# Designing a minibinder against 6-phosphofructokinase

Target, 6-phosphofructokinase: MPNKIKKIGVFTSGGDSPGMNAAIRSVVRSCAYYNIECIGIYRGYEGLMEGDFESMDARSVKGIINKGGTILKSARSTEFRTKEGRQKAYDQLNKAGIDALVAIGGDGTFTGALVFNEEFGFPVMVFQELSIMILLERLIH

Starting binder: MASKWERIAEEIAEKAEGLNPLEMSRHVSEELRKLVGDDFTFEEWERLAEAIIRVLLKALLERNQ

All structures and binding effects described here are computed predictions, not measurements.

## The binder's second and third helices

What does K34Y/R54I do to the starting binder, the first template?

The pair is predicted to destabilize the complex, so the template stands. In helix 3, binder Arg54 lies against target Tyr33 and Tyr34, with a backbone hydrogen bond to the latter. Isoleucine keeps only the Tyr34 packing, and the binder shifts. Binder position 34 has no lasting contact before or after, making the loss of arginine's long reach the likelier cause.

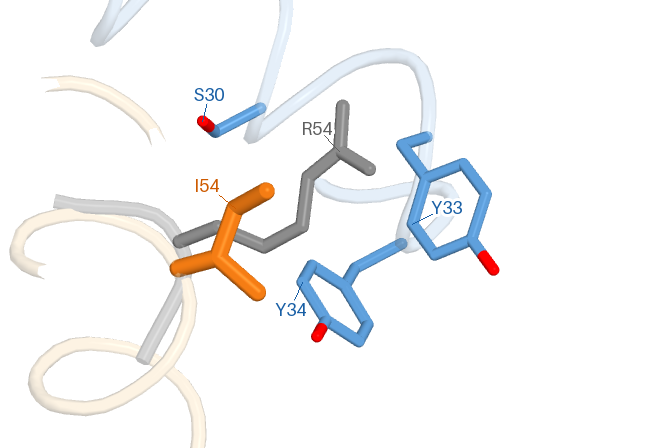
R54I beside target Ser30, Tyr33 and Tyr34, with the old side chain gray, the new one orange and target residues blue. Throughout, dashed lines are the polar contacts of just the one model drawn; the text counts only contacts that most of the models share.

How does S25I/L61E, one swap in each helix, fare?

It is predicted to destabilize the complex severely, leaving no reliable binding arrangement. Binder Ser25 originally fits against target Met125 and hydrogen-bonds to the Val126 backbone, while binder Leu61 sits among target Ile5, Tyr34 and Ile36. Either swap could be responsible: isoleucine replaces a small hydroxyl with bulk, and glutamate brings charge to a hydrophobic patch.

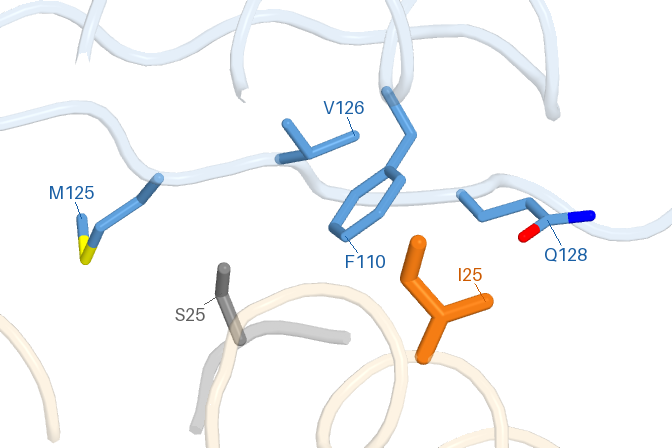
S25I laid onto the template's pose, near target Phe110, Met125, Val126 and Gln128.

What about L60M/L61F, near the end of helix 3?

Predicted stability is essentially unchanged, and neither swap is kept. Binder Met60 meets target Ile5 and Met125 just as leucine does. Binder Phe61 retains target Ile5, Tyr34 and Ile36 and adds Cys31, while the binder shifts and trades contacts elsewhere. This patch seems to accept other hydrophobic shapes without rewarding them.

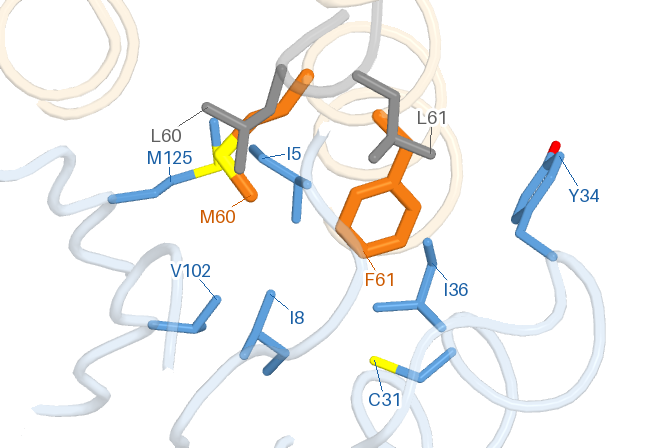
L60M/L61F among target Ile5, Cys31, Tyr34, Ile36 and Met125.

What follows from G37A/L61E?

A large destabilization is predicted, and the binder cannot be placed with confidence. Binder Gly37, in the loop between the helices, only grazes target Arg138, although alanine could restrict the backbone there. Both designs containing L61E lose a defined fit, which suggests that the hydrophobic surroundings of binder position 61 tolerate a carboxylate poorly.

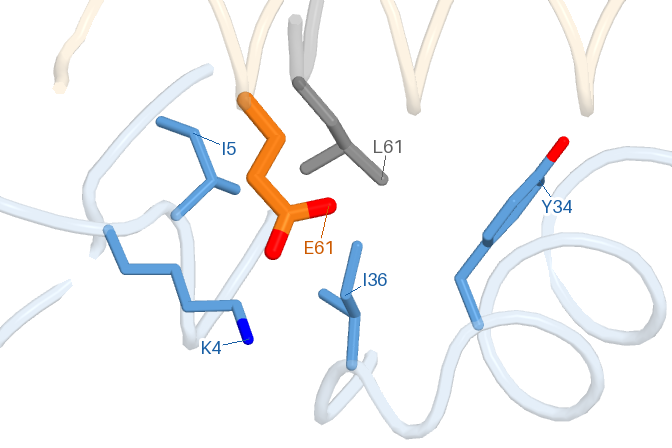
L61E with target Lys4, Ile5, Tyr34 and Ile36.

## Around target Phe110 and Phe127

How does the complex respond to E30K/A49E?

These swaps are predicted to stabilize it, and the design becomes the template. Binder Ala49 scarcely reaches target Phe127, whereas the longer glutamate packs against the ring, despite the nearby negative charge of target Glu129. Binder Lys30 finds no steady partner, but binder Arg33 and Val36 gain contact with target Met133. The added packing plausibly outweighs the repulsion, though neither swap is tested alone.

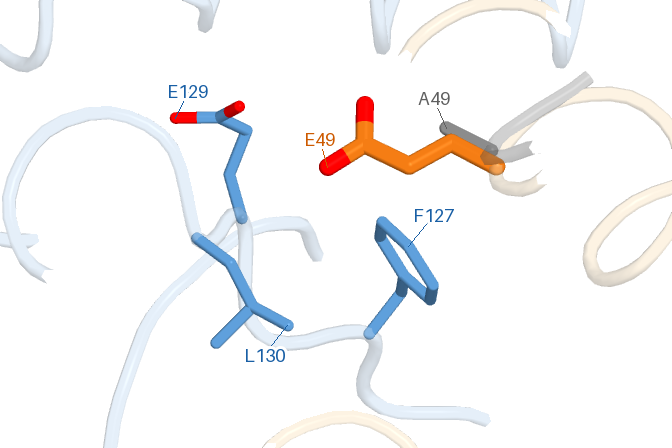
A49E beside target Phe127, Glu129 and Leu130.

What happens when this template receives R26Y/V55A?

The swaps are predicted to destabilize the complex and are dropped. In helix 2, binder Arg26 forms a salt bridge with target Asp107 and rests on Phe110. In this design tyrosine only brushes Phe110, and binder Ser29 loses its hydrogen bond to the target Gln128 backbone. Binder position 55 has no steady contact, so the unreplaced polar interactions may explain the result.

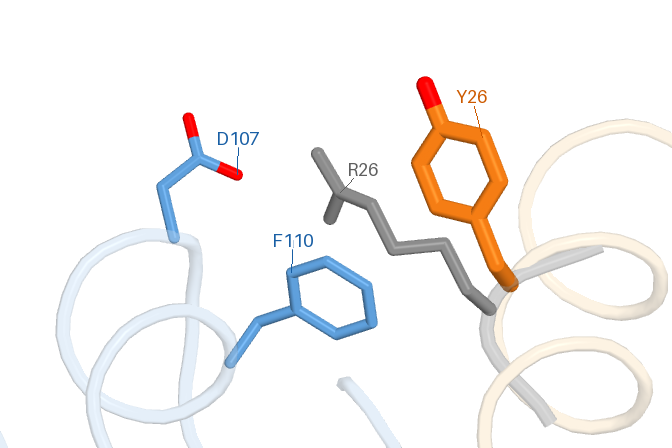
R26Y near target Asp107 and Phe110.

What is the effect of I53Q/L61T, both in helix 3?

They are predicted to destabilize the complex greatly, and no dependable bound structure emerges. In the template, binder Ile53 nestles against target Ser26, Val27 and Phe127, and binder Leu61 against target Asn3, Ile5, Tyr34 and Ile36. Making both more polar probably weakens two largely hydrophobic contacts at once, but their shares cannot be separated.

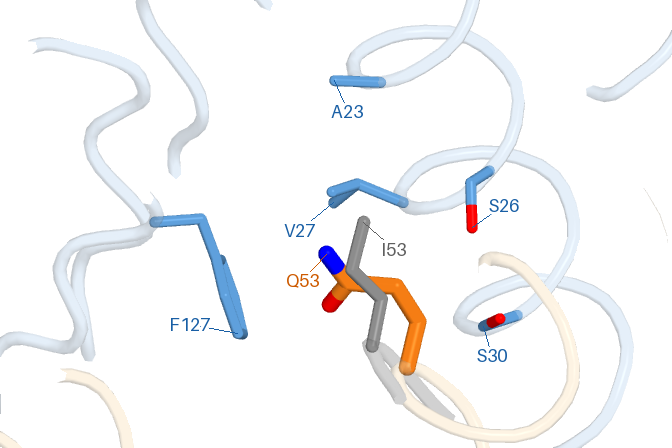
I53Q among target Ala23, Ser26, Val27, Ser30 and Phe127.

Where does R26F/V36M leave the complex?

It is predicted to be less stable, so the template stays. Binder Phe26 packs against target Phe110 but cannot replace arginine's salt bridge to Asp107. In the binder's loop, Met36 keeps target Met133 and Glu137 while losing Ile134. Binder Leu22 also comes away from target Phe110 and Val126, so several losses may contribute.

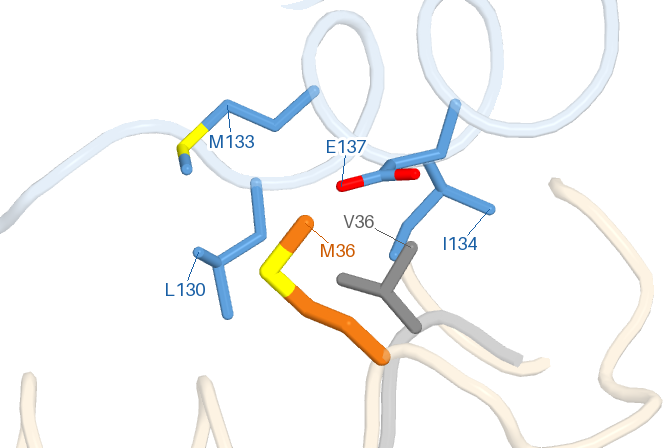
V36M near target Leu130, Met133, Ile134 and Glu137.

And what does R26Y/W45S do?

This combination is predicted to stabilize the complex and is carried forward. Binder Tyr26 now packs against target Gly106, Phe110 and Val126. In place of the salt bridge, it hydrogen-bonds to the side chain and backbone of target Asp107, and its own backbone bonds to that of Val126. Binder position 45 gives up tryptophan's contact with target Ile134, with serine just skimming Leu130.

The same tyrosine makes little contact when paired with V55A, so its value appears to depend on context. Removing the bulky tryptophan may let the binder settle where the ring and hydroxyl both find partners.

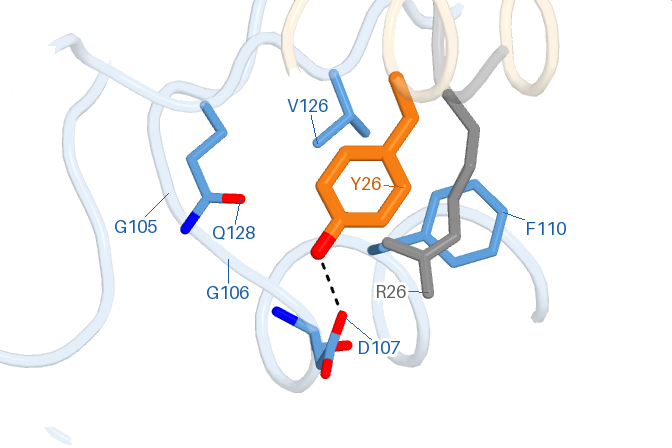
R26Y among target Gly106, Asp107, Phe110, Val126 and Gln128.

How does L32F/R54I compare with the new template?

It is predicted to destabilize the complex sharply. Binder Leu32 touches target Phe127 and Leu130, but the larger phenylalanine keeps only Leu130, and neighboring binder Arg33 loses its hydrogen bonds. Binder Ile54 gives up arginine's packing on target Ser30 and Tyr33 and the backbone bond to Tyr34. Both R54I designs fare poorly, though crowding at binder position 32 could add to the cost here.

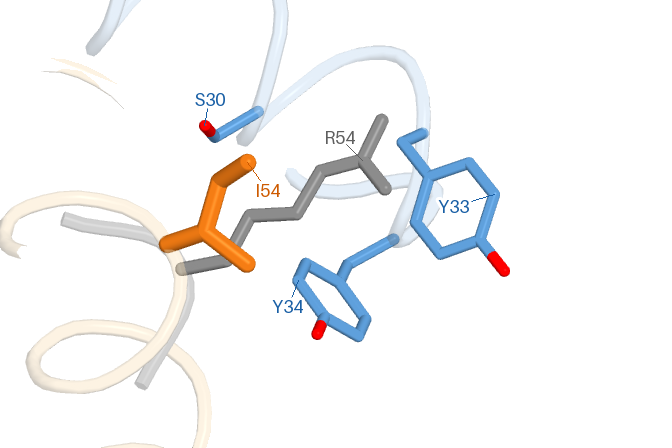
R54I facing target Ser30, Tyr33 and Tyr34.

What comes of altering two charges with R33L/E49K?

The prediction is a strongly destabilized complex. Binder Lys49 keeps target Phe127 and forms a salt bridge with Glu129, but loses Leu130. Binder Leu33 still packs against target Gln128 and Leu130, without arginine's hydrogen bonds to Ser131 and the Glu129 backbone. Binder Tyr26 also loses its bonds to the target backbone. One new charge pair apparently cannot repay these losses.

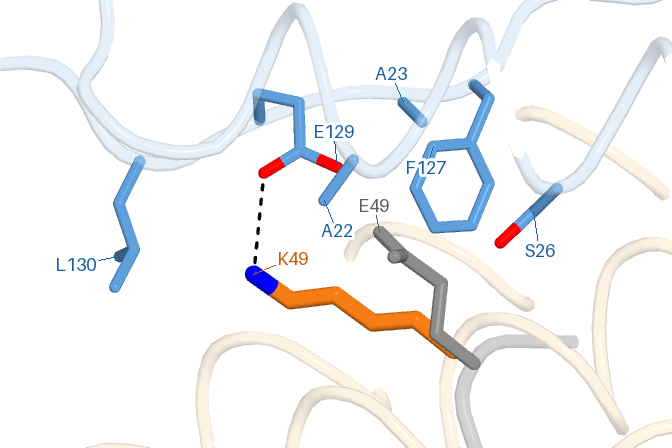
E49K with target Ala23, Ser26, Phe127, Glu129 and Leu130.

What does Y26F/E62M change?

It is predicted to destabilize the complex by a wide margin. Binder Phe26 retains only target Phe110, losing Gly106 and all bonding to Asp107 and Val126, and the binder shifts. Binder position 62 has no steady target partner in either form. The likeliest inference is that tyrosine's hydroxyl helps hold helix 2 in place in this template.

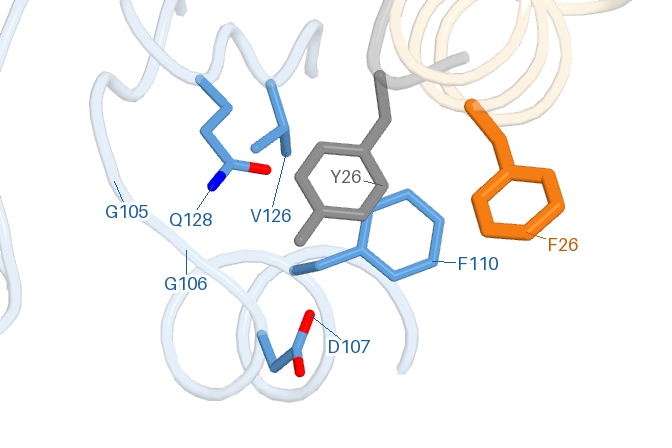
Y26F beside target Gly106, Asp107, Phe110 and Val126.

What should be expected of L22V/R54Q?

The pair is predicted to destabilize the complex. Binder Val22 keeps leucine's partners, including target Phe110, Leu114 and Val126, and binder Gln54 preserves the packing on target Ser30 and Tyr33 and the backbone bond to Tyr34. These contacts do not explain the result. Elsewhere, binder Leu32 loses target Phe127 and binder Leu60 loses target Met125, perhaps reflecting a looser fit.

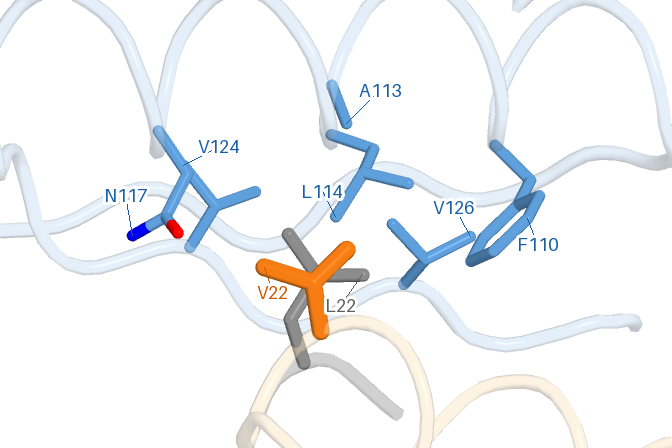
L22V among target Phe110, Ala113, Leu114, Asn117, Val124 and Val126.

## The patches at target Ile5 and Leu130

How does a design carrying V36Y/L60R behave?

Its swaps are predicted to destabilize the complex drastically, with no trustworthy placement of the binder. In the template, binder Val36 touches target Leu130, and binder Leu60 lies against target Ile5 and Met125. Methionine is tolerated at position 60 in an earlier design, so arginine's charge is a reasonable suspect, although tyrosine might also crowd the loop.

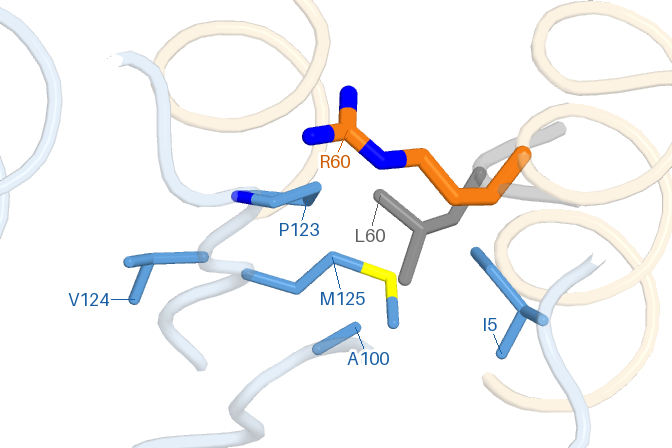
L60R near target Ile5, Ala100, Pro123 and Met125.

What results from L61K/Q65M at the binder's C-terminus?

Destabilization is predicted. Binder Lys61 holds on to target Ile36 but loses Asn3, Ile5 and Tyr34, while binder position 65 merely grazes target Lys4 before and after. The penalty is smaller than in the designs with glutamate or threonine at 61. Lysine's long hydrocarbon stem may partly stand in for leucine, though the templates and accompanying swaps differ.

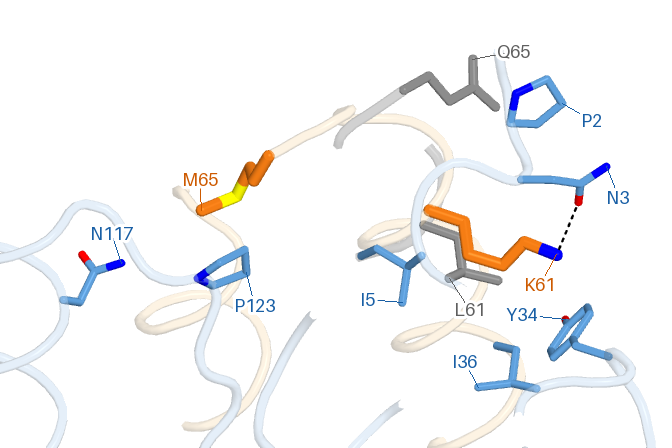
L61K/Q65M with target Pro2, Asn3, Ile5, Tyr34 and Ile36.

Which way does R33L/E46Q move stability?

These swaps are predicted to destabilize the complex heavily. Binder Leu33 again keeps the packing but lacks the hydrogen bonds to target Glu129 and Ser131. Neutral Gln46 in the binder loses glutamate's salt bridge to target Arg25 and only skims Ala22 and Ile65. Both R33L designs suffer large penalties, suggesting that this target loop wants a hydrogen-bond donor, though neither isolates the swap.

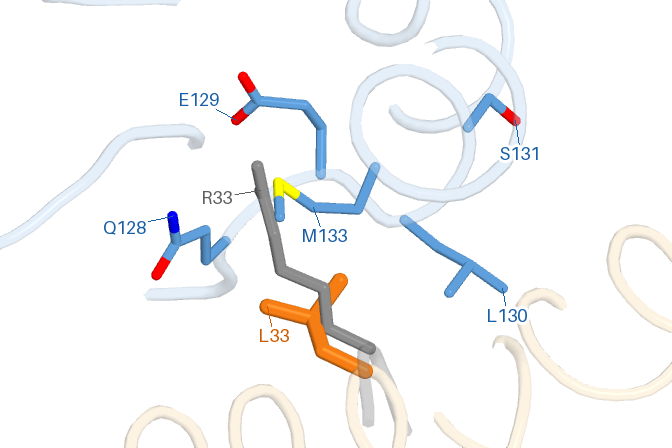
R33L along target Gln128, Glu129, Leu130 and Ser131.

What happens when two leucines are replaced in L32S/L56A?

The swaps are predicted to stabilize the complex, and both enter the template. Binder Ser32 keeps target Leu130 and releases Phe127, while binder Ala56 keeps target Phe127 and releases Met125. Gains appear along helix 2, where binder Leu22, Ser25 and Tyr26 reach target Met125, Phe127 and Gln128, respectively. Although some other contacts go, smaller side chains may let this target strand sit more snugly against the helices.

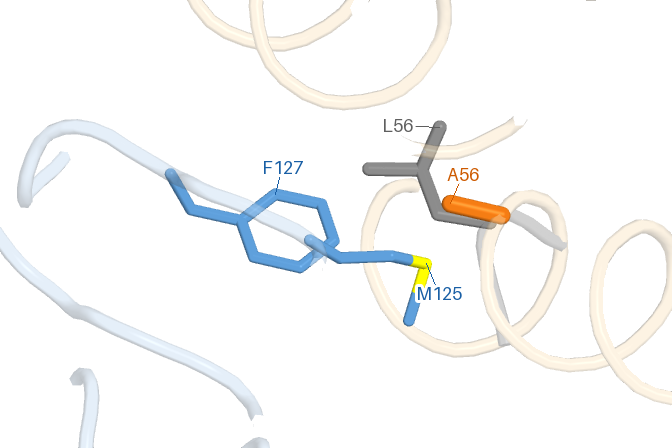
L56A beside target Met125 and Phe127.

How does E46Q/Q65E perform on this template?

The pair is predicted to destabilize the complex and is set aside. Binder Glu46 has a salt bridge to target Arg25 and a backbone hydrogen bond to Ser131, whereas glutamine makes only glancing contacts. Binder Glu49 also loses its bond to target Ser131. Since binder position 65 stays peripheral, the disrupted polar network is the more plausible cause.

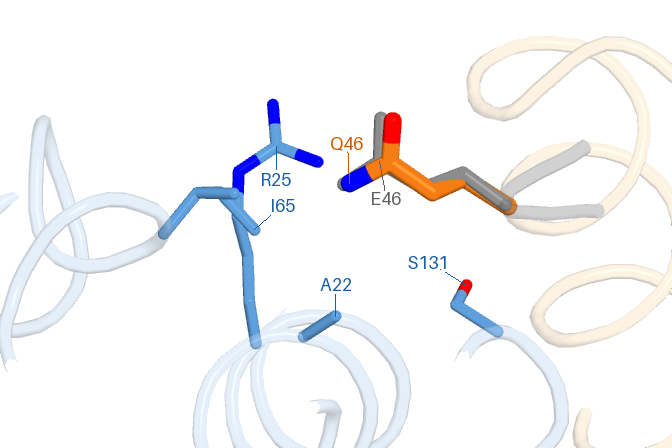
E46Q near target Ala22, Arg25, Ile65 and Ser131.

What is the outcome of I52L/Q65H?

A less stable complex is predicted, and the template is retained. Binder Ile52 packs against target Phe127, which leucine hardly reaches despite being the same size. Binder His65 gains target Met1, but binder Phe42 loses target Met133 and binder Glu49 loses its bond to target Ser131. Side-chain branching at position 52 may matter more than an extra contact at the tail.

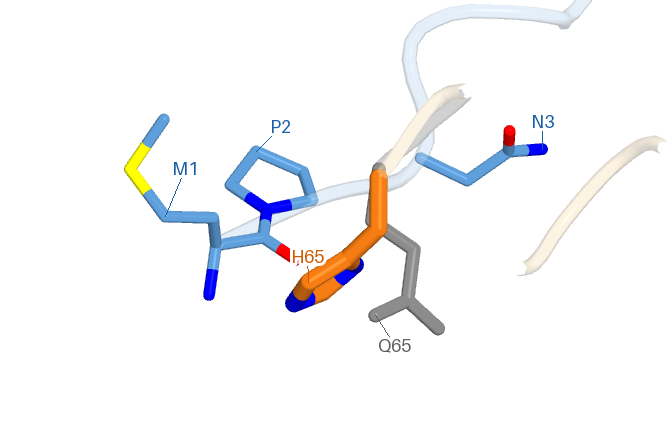
Q65H beside target Met1, Pro2 and Asn3.

## The whole interface

The best design carries E30K/A49E, R26Y/W45S and L32S/L56A, which together are predicted to stabilize the complex greatly relative to the start. Its interface is modelled with confidence.

Its sequence: MASKWERIAEEIAEKAEGLNPLEMSYHVSKESRKLVGDDFTFEESERLEEAIIRVALKALLERNQ

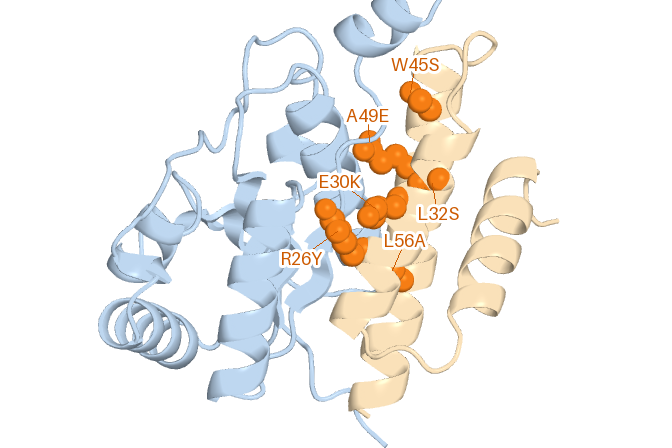
The whole final complex, with the target pale blue, the binder pale orange and side chains that differ from the start as orange spheres.

Along binder helix 2, the predictions favor leucine at 22 against target Phe110 and Leu114, and small serines at 25 and 29 bonding to the target backbone at Val126 and Gln128. Alongside binder Ser45, they favor tyrosine at 26, whose ring meets target Phe110 while it hydrogen-bonds to Asp107. Binder Arg33 supplies a donor for the target Glu129 backbone.

Along binder helix 3, they favor glutamates at 46, 49 and 50, facing target Arg25, Ser131 and Arg29, respectively, and isoleucines at 52 and 53 against target Phe127. Binder Arg54 lies along target Tyr33 and Tyr34, and hydrophobic side chains at binder positions 57, 60 and 61 cover the patch around target Ile5, Tyr34 and Met125. Small residues at binder positions 32 and 56 are favored as a pair.

The predictions argue against charged or polar replacements at binder positions 53, 60 and 61, against shortening Arg54, and against stripping the polar interactions from Tyr26, Arg33 or Glu46. Because every swap is tried with a partner, these preferences are best supported in the combinations shown.